# Reading the interface between a minibinder and a DUF4826 protein

The target, a bacterial DUF4826 family protein: MDEPDYDDPEVEEAWCLAERQRVIDYLATQPIEYNEVGEWPAWFVPPIVAIWAIESAVEPNAIGYWAISGDLPTDFISGYRVVHPREAMAAFADQWDDVADHMERKVPHPEFVLGRESNWHELAPLLRARAKIFREWVADDDLWEDE

The starting minibinder, 94 residues long: MSDREARLVRLALYLLIFTLRLADELSDDDDDDDEDDEEAIAAFREEFGKEFEKFVKVVEAAMDSGSEGNRKIMKKILRAYWRIYKLIRKFRSQ

This is the structural model for those sequences.
Amino acid sequence: MDEPDYDDPEVEEAWCLAERQRVIDYLATQPIEYNEVGEWPAWFVPPIVAIWAIESAVEPNAIGYWAISGDLPTDFISGYRVVHPREAMAAFADQWDDVADHMERKVPHPEFVLGRESNWHELAPLLRARAKIFREWVADDDLWEDE
Amino acid sequence: MSDREARLVRLALYLLIFTLRLADELSDDDDDDDEDDEEAIAAFREEFGKEFEKFVKVVEAAMDSGSEGNRKIMKKILRAYWRIYKLIRKFRSQ
Repeated sequence: MDEPDYDDPEVEEAWCLAERQRVIDYLATQPIEYNEVGEWPAWFVPPIVAIWAIESAVEPNAIGYWAISGDLPTDFISGYRVVHPREAMAAFADQWDDVADHMERKVPHPEFVLGRESNWHELAPLLRARAKIFREWVADDDLWEDE
Repeated sequence: MSDREARLVRLALYLLIFTLRLADELSDDDDDDDEDDEEAIAAFREEFGKEFEKFVKVVEAAMDSGSEGNRKIMKKILRAYWRIYKLIRKFRSQ
């Protein structure tokens, strides 16, 4: 009945480990090369969202990509010029708006496949709403104060 | 500190207003009206009312906390908000 107590370190750790595996499994299906998914999320709020730094396959100790997981579709973006999870969240919001733009124009997105043309009119506003929420979170210093 | 409390209240109010607008946008899709969904709408309103009261209590507790754990407080607010967001998604996926 009750939700897990995410303030309990064991519950938090279990969630993060499961989410890390979801990111690993997801990235294995993508046409990218990388060295390692970070052992712990760079920023997270269980059970909603985790943002992961992904070590570059080319430059050791450099971020090649950022991944996002949680109560949302797993996704990744380039780490080029993105050095903080706050910036990564903004970049994910930008990507979701771009996907929604393509859906509204009934044009397949070149890099991101979500849904089908028959249901894009329902999905686009949901993507835009999620992007808007993330932009509000990016703007709130209290969510990033410990960073 | 009242500065931080004002920001917490503002965020909570914004999230609630945004959630209500999202629920309205999803409800006003293409159906002429929602009379055929009367039972579903009533169930949604009852569950929303319960989650709304929980959210308000979390915000009130955050205002009373004195605040050395701002990130922890914010995470609790986000979890309470997300329960409302999931309820809206569930209602619209029917």

The site combines a target helix bearing Ala129, Lys132, Ile133 and Trp137 with a nonpolar stretch from Val45 to Ile48. Acidic target residues, including Asp7, Asp71 and Asp142, add negative charge. The binder meets this surface with its first and third helices.

All structures and binding outcomes here are predictions, with no experimental measurements behind them. Each variant is compared with the parent sequence, the best design up to that point.

## The third helix and its neighbours

Asn70Gln, at the start of the binder's third helix, is predicted to bind far more weakly. Asn70 hydrogen-bonds to target Asp142 and Glu145, while the variant cannot be placed reliably on the target. Glutamine keeps the amide but adds a methylene, so reach or local helix geometry may matter.

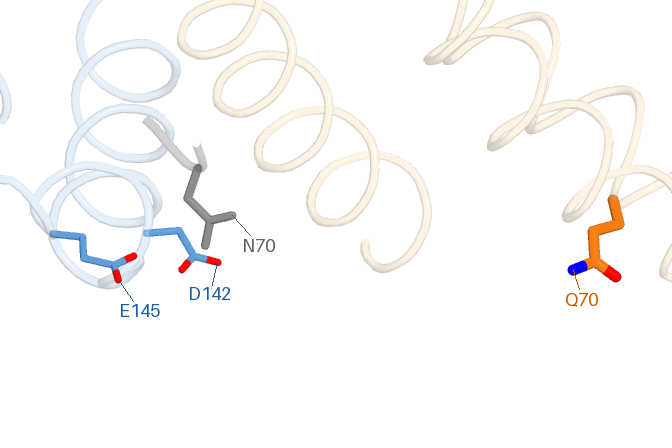
Asn70Gln laid onto the parent's pose near target Asp142 and Glu145, with the old side chain gray, the new one orange and target residues blue. Throughout, dashed lines are the polar contacts of just the one model drawn; the text follows the consensus of the predictions, so the two can differ.

Lys76Gln, further along that helix, leaves predicted binding about the same. Both side chains merely graze target Asp7, which suggests that the lysine's charge contributes little in this parent.

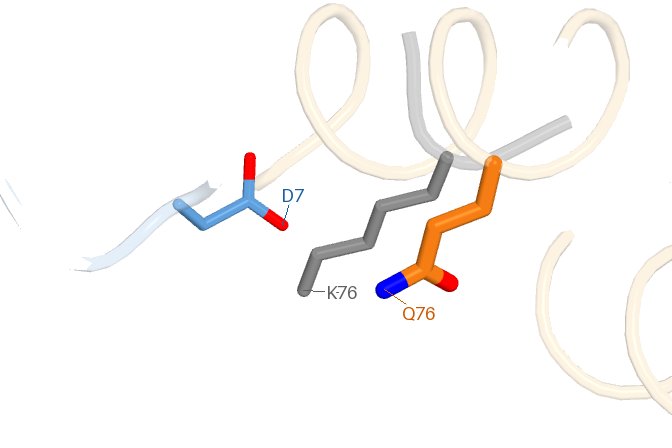
Lys76Gln beside target Asp7.

Late in the helix, Tyr85Leu is predicted to diminish binding. The tyrosine rests against target Ile133, and with leucine the complex has no dependable arrangement. A shorter, branched side chain may be a poor substitute for a flat ring.

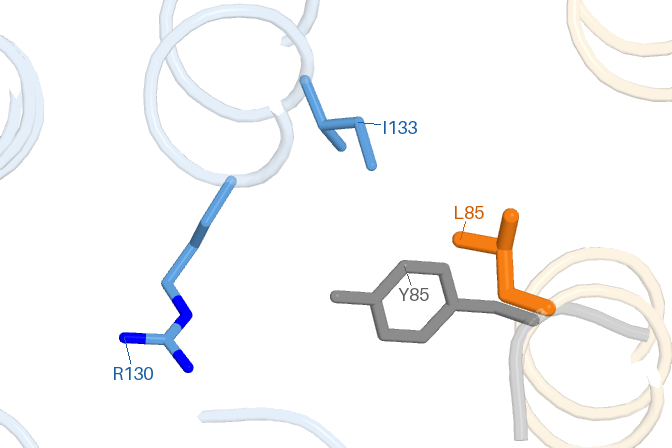
Tyr85Leu with target Arg130 and Ile133.

On the first helix, Phe18Met makes no appreciable difference to predicted binding. Phenylalanine covers target Ala129, Lys132 and Ile133, whereas methionine reaches only Lys132. The ring's broader coverage appears dispensable, and the parent sequence stays.

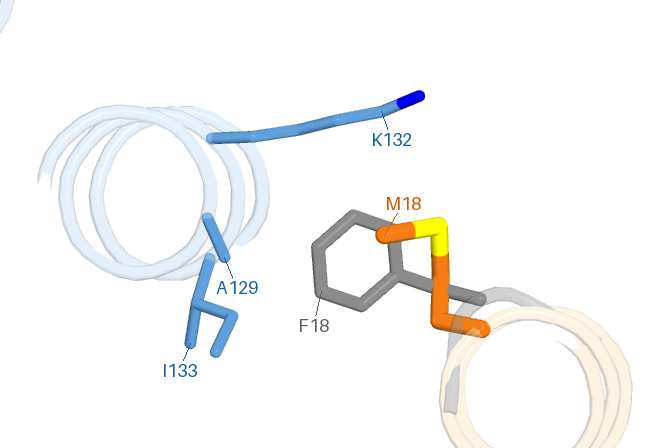
Phe18Met with target Ala129, Lys132 and Ile133.

Trp82Phe, in the third helix, is predicted to diminish binding sharply. Tryptophan lies against target Ile48, Asp71 and Trp137 and hydrogen-bonds to Asp71. Phenylalanine is smaller and lacks the indole NH, and either loss could explain why the variant's placement is uncertain.

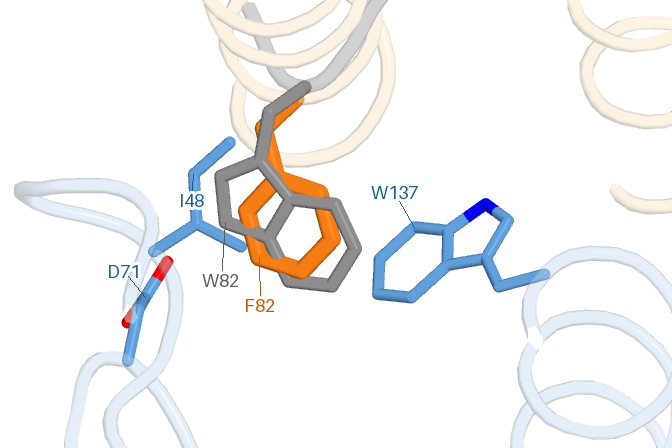
Trp82Phe among target Ile48, Asp71 and Trp137.

The Lys75His variant, also in the third helix, is predicted to bind more tightly and becomes the parent sequence. Both residues touch target Val45, but a compact, mostly neutral ring may suit that nonpolar surface better. Elsewhere, binder Trp82 gains contact with target Phe134, although this also happens in variants with no predicted benefit.

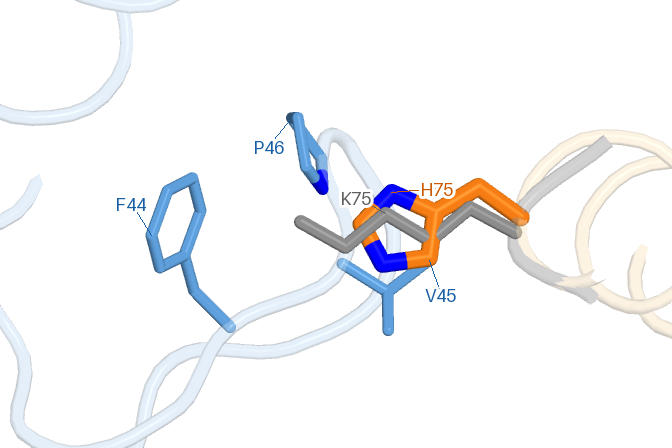
Lys75His beside target Phe44, Val45 and Pro46.

## Facing the target helix

Tyr14Trp, on the first helix, is predicted to bind about as well as the parent and is not kept. Tyrosine only brushes target Glu136, and the larger tryptophan finds no lasting partner.

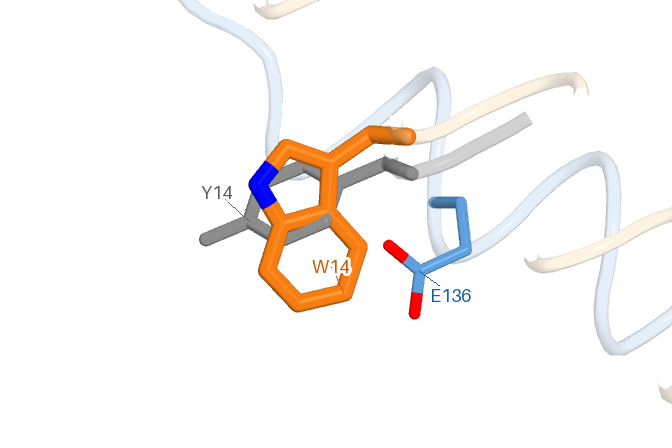
Tyr14Trp near target Glu136.

Leu22Arg/Tyr81Asn alters the first and third helices and leaves predicted binding essentially level, so neither substitution is retained. Position 22 trades packing against target Ala129 for a positive charge near target Lys132, and position 81 loses target Ile133. New contacts from binder Leu11 to target Asp140 and Leu143 may compensate.

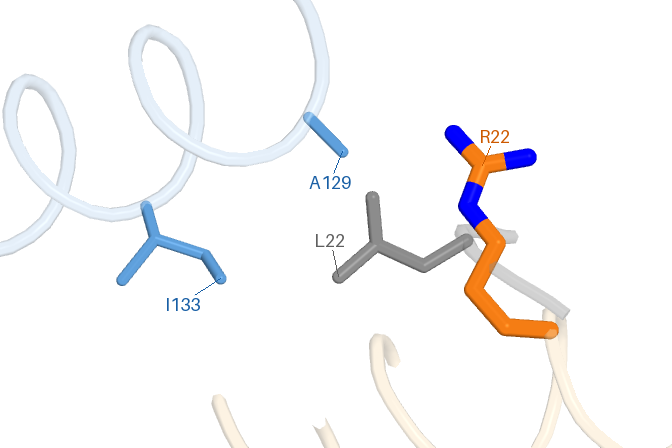
Leu22Arg with target Ala129 and Ile133.

## Around the acidic loops and the helix face

Together, the third-helix substitutions Arg79Tyr/Tyr85Lys are predicted to diminish binding greatly. Arg79 forms a salt bridge with target Asp7, hydrogen-bonds to the backbone of target Pro46 and leans on Pro47, while binder Tyr85 covers target Ile133. The variant has no trustworthy pose, and the two effects cannot be separated.

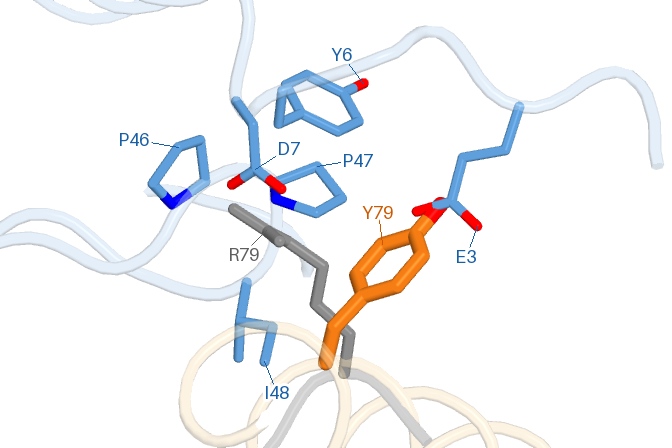
Arg79Tyr laid onto the parent's pose, with target Glu3, Tyr6, Asp7, Pro46, Pro47 and Ile48.

Arg71His/Lys86Glu, toward opposite ends of that helix, is predicted to bind more weakly. Histidine gives up the arginine's salt bridge to target Glu12. At position 86, a bridge to target Asp71 becomes a meeting of two negative charges, though the glutamate pairs with target Arg130. The binder shifts, and its new contacts apparently fail to repay these losses.

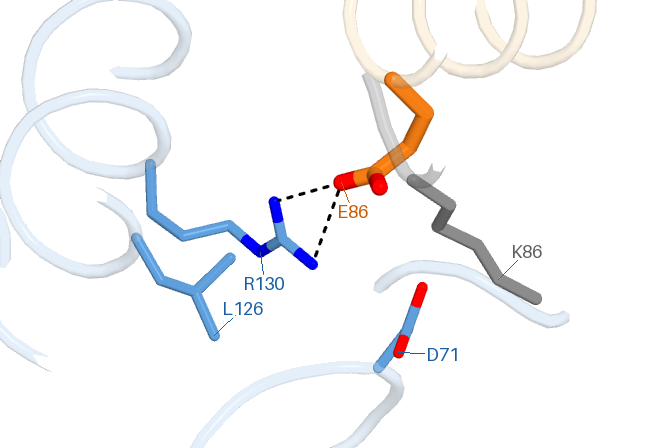
Lys86Glu with target Asp71, Leu126 and Arg130.

On its own, Arg79Met is predicted to bind much more weakly, with no well-defined docking. Methionine is long and flexible but cannot replace the salt bridge to target Asp7 or the hydrogen bond to target Pro46. Both variants lacking Arg79 fare badly, which points to its charged, hydrogen-donating guanidinium group.

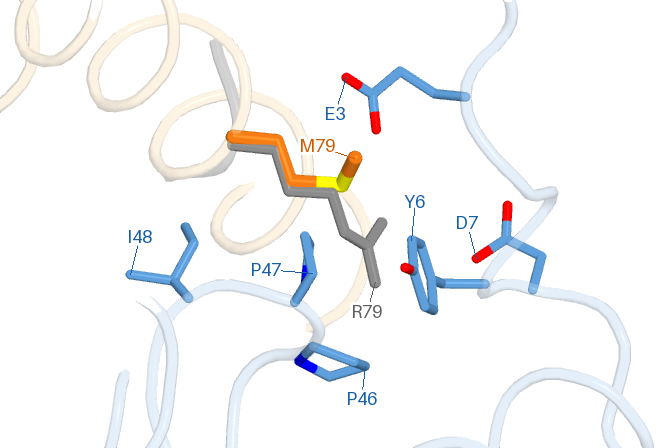
Arg79Met with target Glu3, Tyr6, Asp7, Pro46, Pro47 and Ile48.

Phe18His/Met74Arg, spanning the first and third helices, is predicted to boost binding, and both substitutions are carried forward. In this parent, Phe18 touches target Lys132 and Ile133; histidine contacts Ala129 and Ile133 and hydrogen-bonds to the Ala129 backbone. Arg74 preserves methionine's contact with target Leu143 and adds a salt bridge to Asp142. Each combines packing with a new polar interaction, but neither can be credited alone.

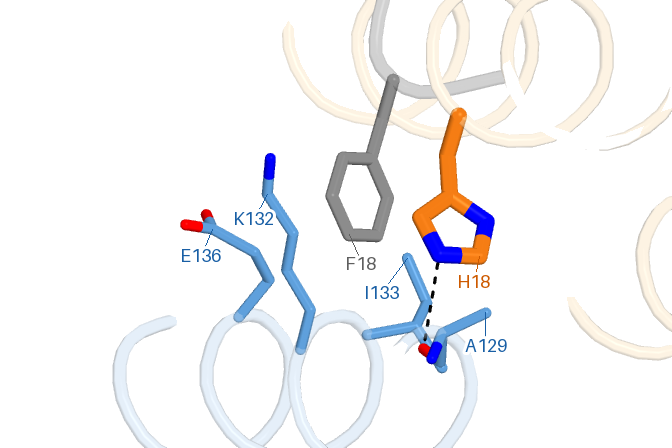
Phe18His with target Ala129, Lys132, Ile133 and Glu136.

With Lys76Arg, the design is predicted to bind more tightly, giving the next parent sequence. By now the lysine forms a salt bridge with target Asp7. Arginine keeps that bridge and also packs against the aspartate, plausibly because its charged group is broader. Binder Leu15 additionally reaches target Trp137.

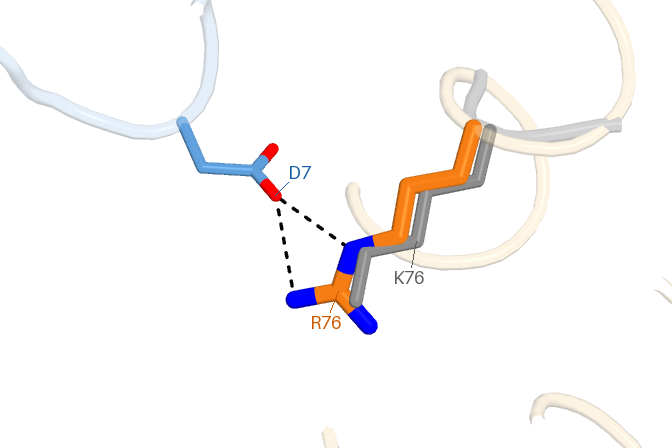
Lys76Arg beside target Asp7.

## Third-helix contacts and the preceding loop

Tyr85Phe has little effect on predicted binding, and tyrosine stays. Removing the hydroxyl gives up a hydrogen bond to the backbone of target Leu126, but the ring settles against target Ala129 and Arg130. Taken with the leucine variant, this suggests that the ring matters more than the hydroxyl.

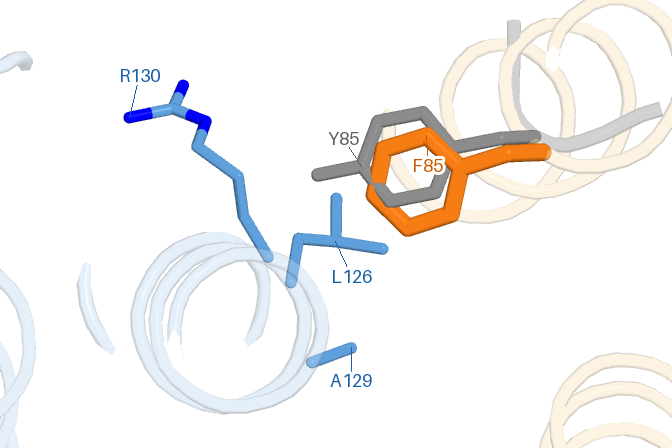
Tyr85Phe with target Leu126, Ala129 and Arg130.

In the loop before the third helix, Gly69Ala is predicted to diminish binding. Neither residue makes a persistent target contact, so the interface offers no explanation. The turn may need backbone angles that glycine adopts more easily.

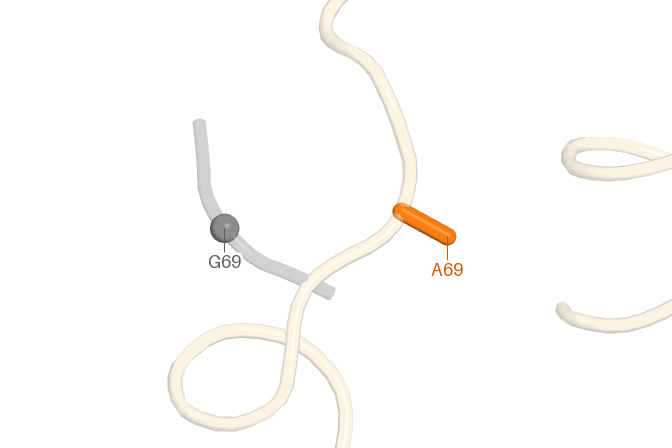
Gly69Ala, with the parent binder laid onto the variant's pose.

Met63Tyr/Glu68Ser, in the second helix and the following loop, is predicted to bind far more weakly. Neither position engages the target before or after, yet binder Tyr14 loses the contacts it has by now acquired with target Ile133, Trp137 and Asp140. An indirect change in how the helices sit is one possible cause.

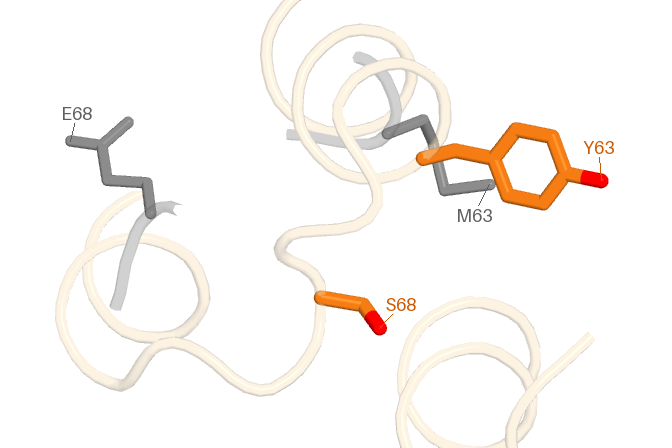
Met63Tyr/Glu68Ser on the binder.

Back on the third helix, Tyr81Phe is predicted to diminish binding. Both rings contact target Ile133 and Trp137, but binder Tyr14 and Leu15 lose some of their packing there. The hydroxyl may help position the first helix in this parent, though the earlier double variant tolerates asparagine at 81.

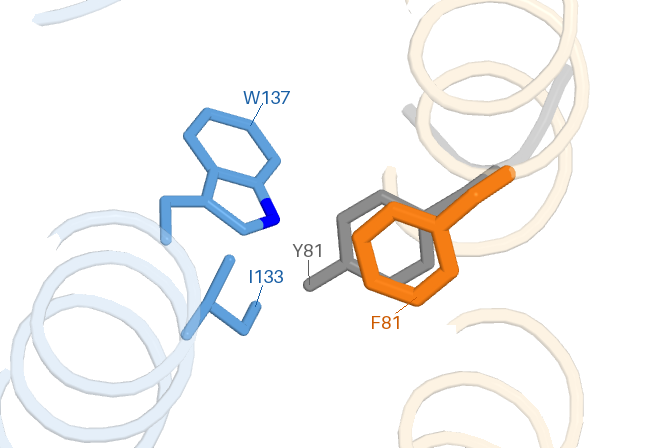
Tyr81Phe with target Ile133 and Trp137.

Arg76Glu is predicted to bind much more weakly. The salt bridge to target Asp7 gives way to neighbouring negative charges, and binder Tyr14 again loses contacts. Since neutral glutamine is tolerated in the starting design, repulsion probably adds to the cost of the lost bridge.

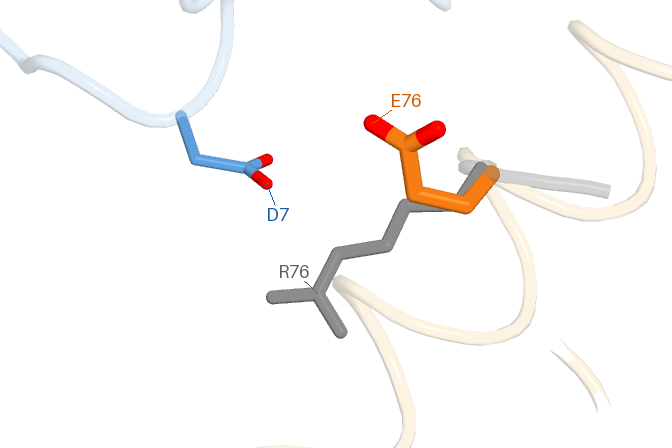
Arg76Glu beside target Asp7.

## The interface as a whole

The best design carries Phe18His/Met74Arg/Lys75His/Lys76Arg and is predicted to bind far more tightly than the starting minibinder, with a confidently modelled interface.

Its sequence: MSDREARLVRLALYLLIHTLRLADELSDDDDDDDEDDEEAIAAFREEFGKEFEKFVKVVEAAMDSGSEGNRKIRHRILRAYWRIYKLIRKFRSQ

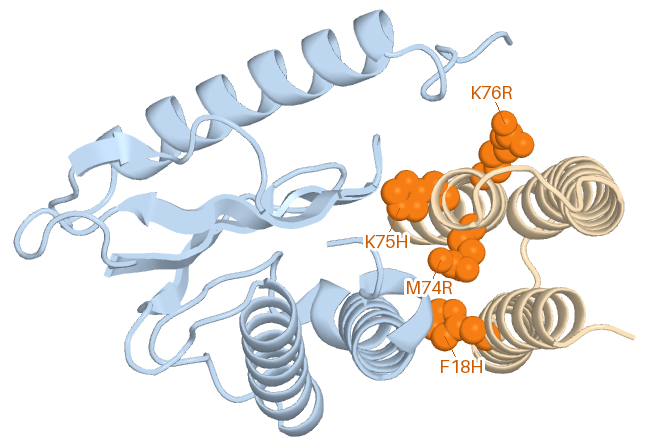
The final complex, with the target pale blue, the binder pale orange and side chains that differ from the start as orange spheres.

The predictions favor a third helix that sets large nonpolar side chains among positive charges. On the binder, that means tryptophan at 82 to pack and hydrogen-bond, an aromatic ring at 85, tyrosine at 81 in the final context, and histidine at 75 against target Val45. Arginines at 76 and 79 suit target Asp7. Binder His18 and Arg74 are favored as a pair, adding polar contacts to target Ala129 and Asp142 while keeping their packing.

The predictions disfavor an acidic residue facing target Asp7, an uncharged replacement for binder Arg79 and a smaller ring at 82. They also favor leaving the approach to the third helix intact, including Gly69, Asn70 and the Met63/Glu68 pair, since even substitutions that never touch the target can diminish modelled binding.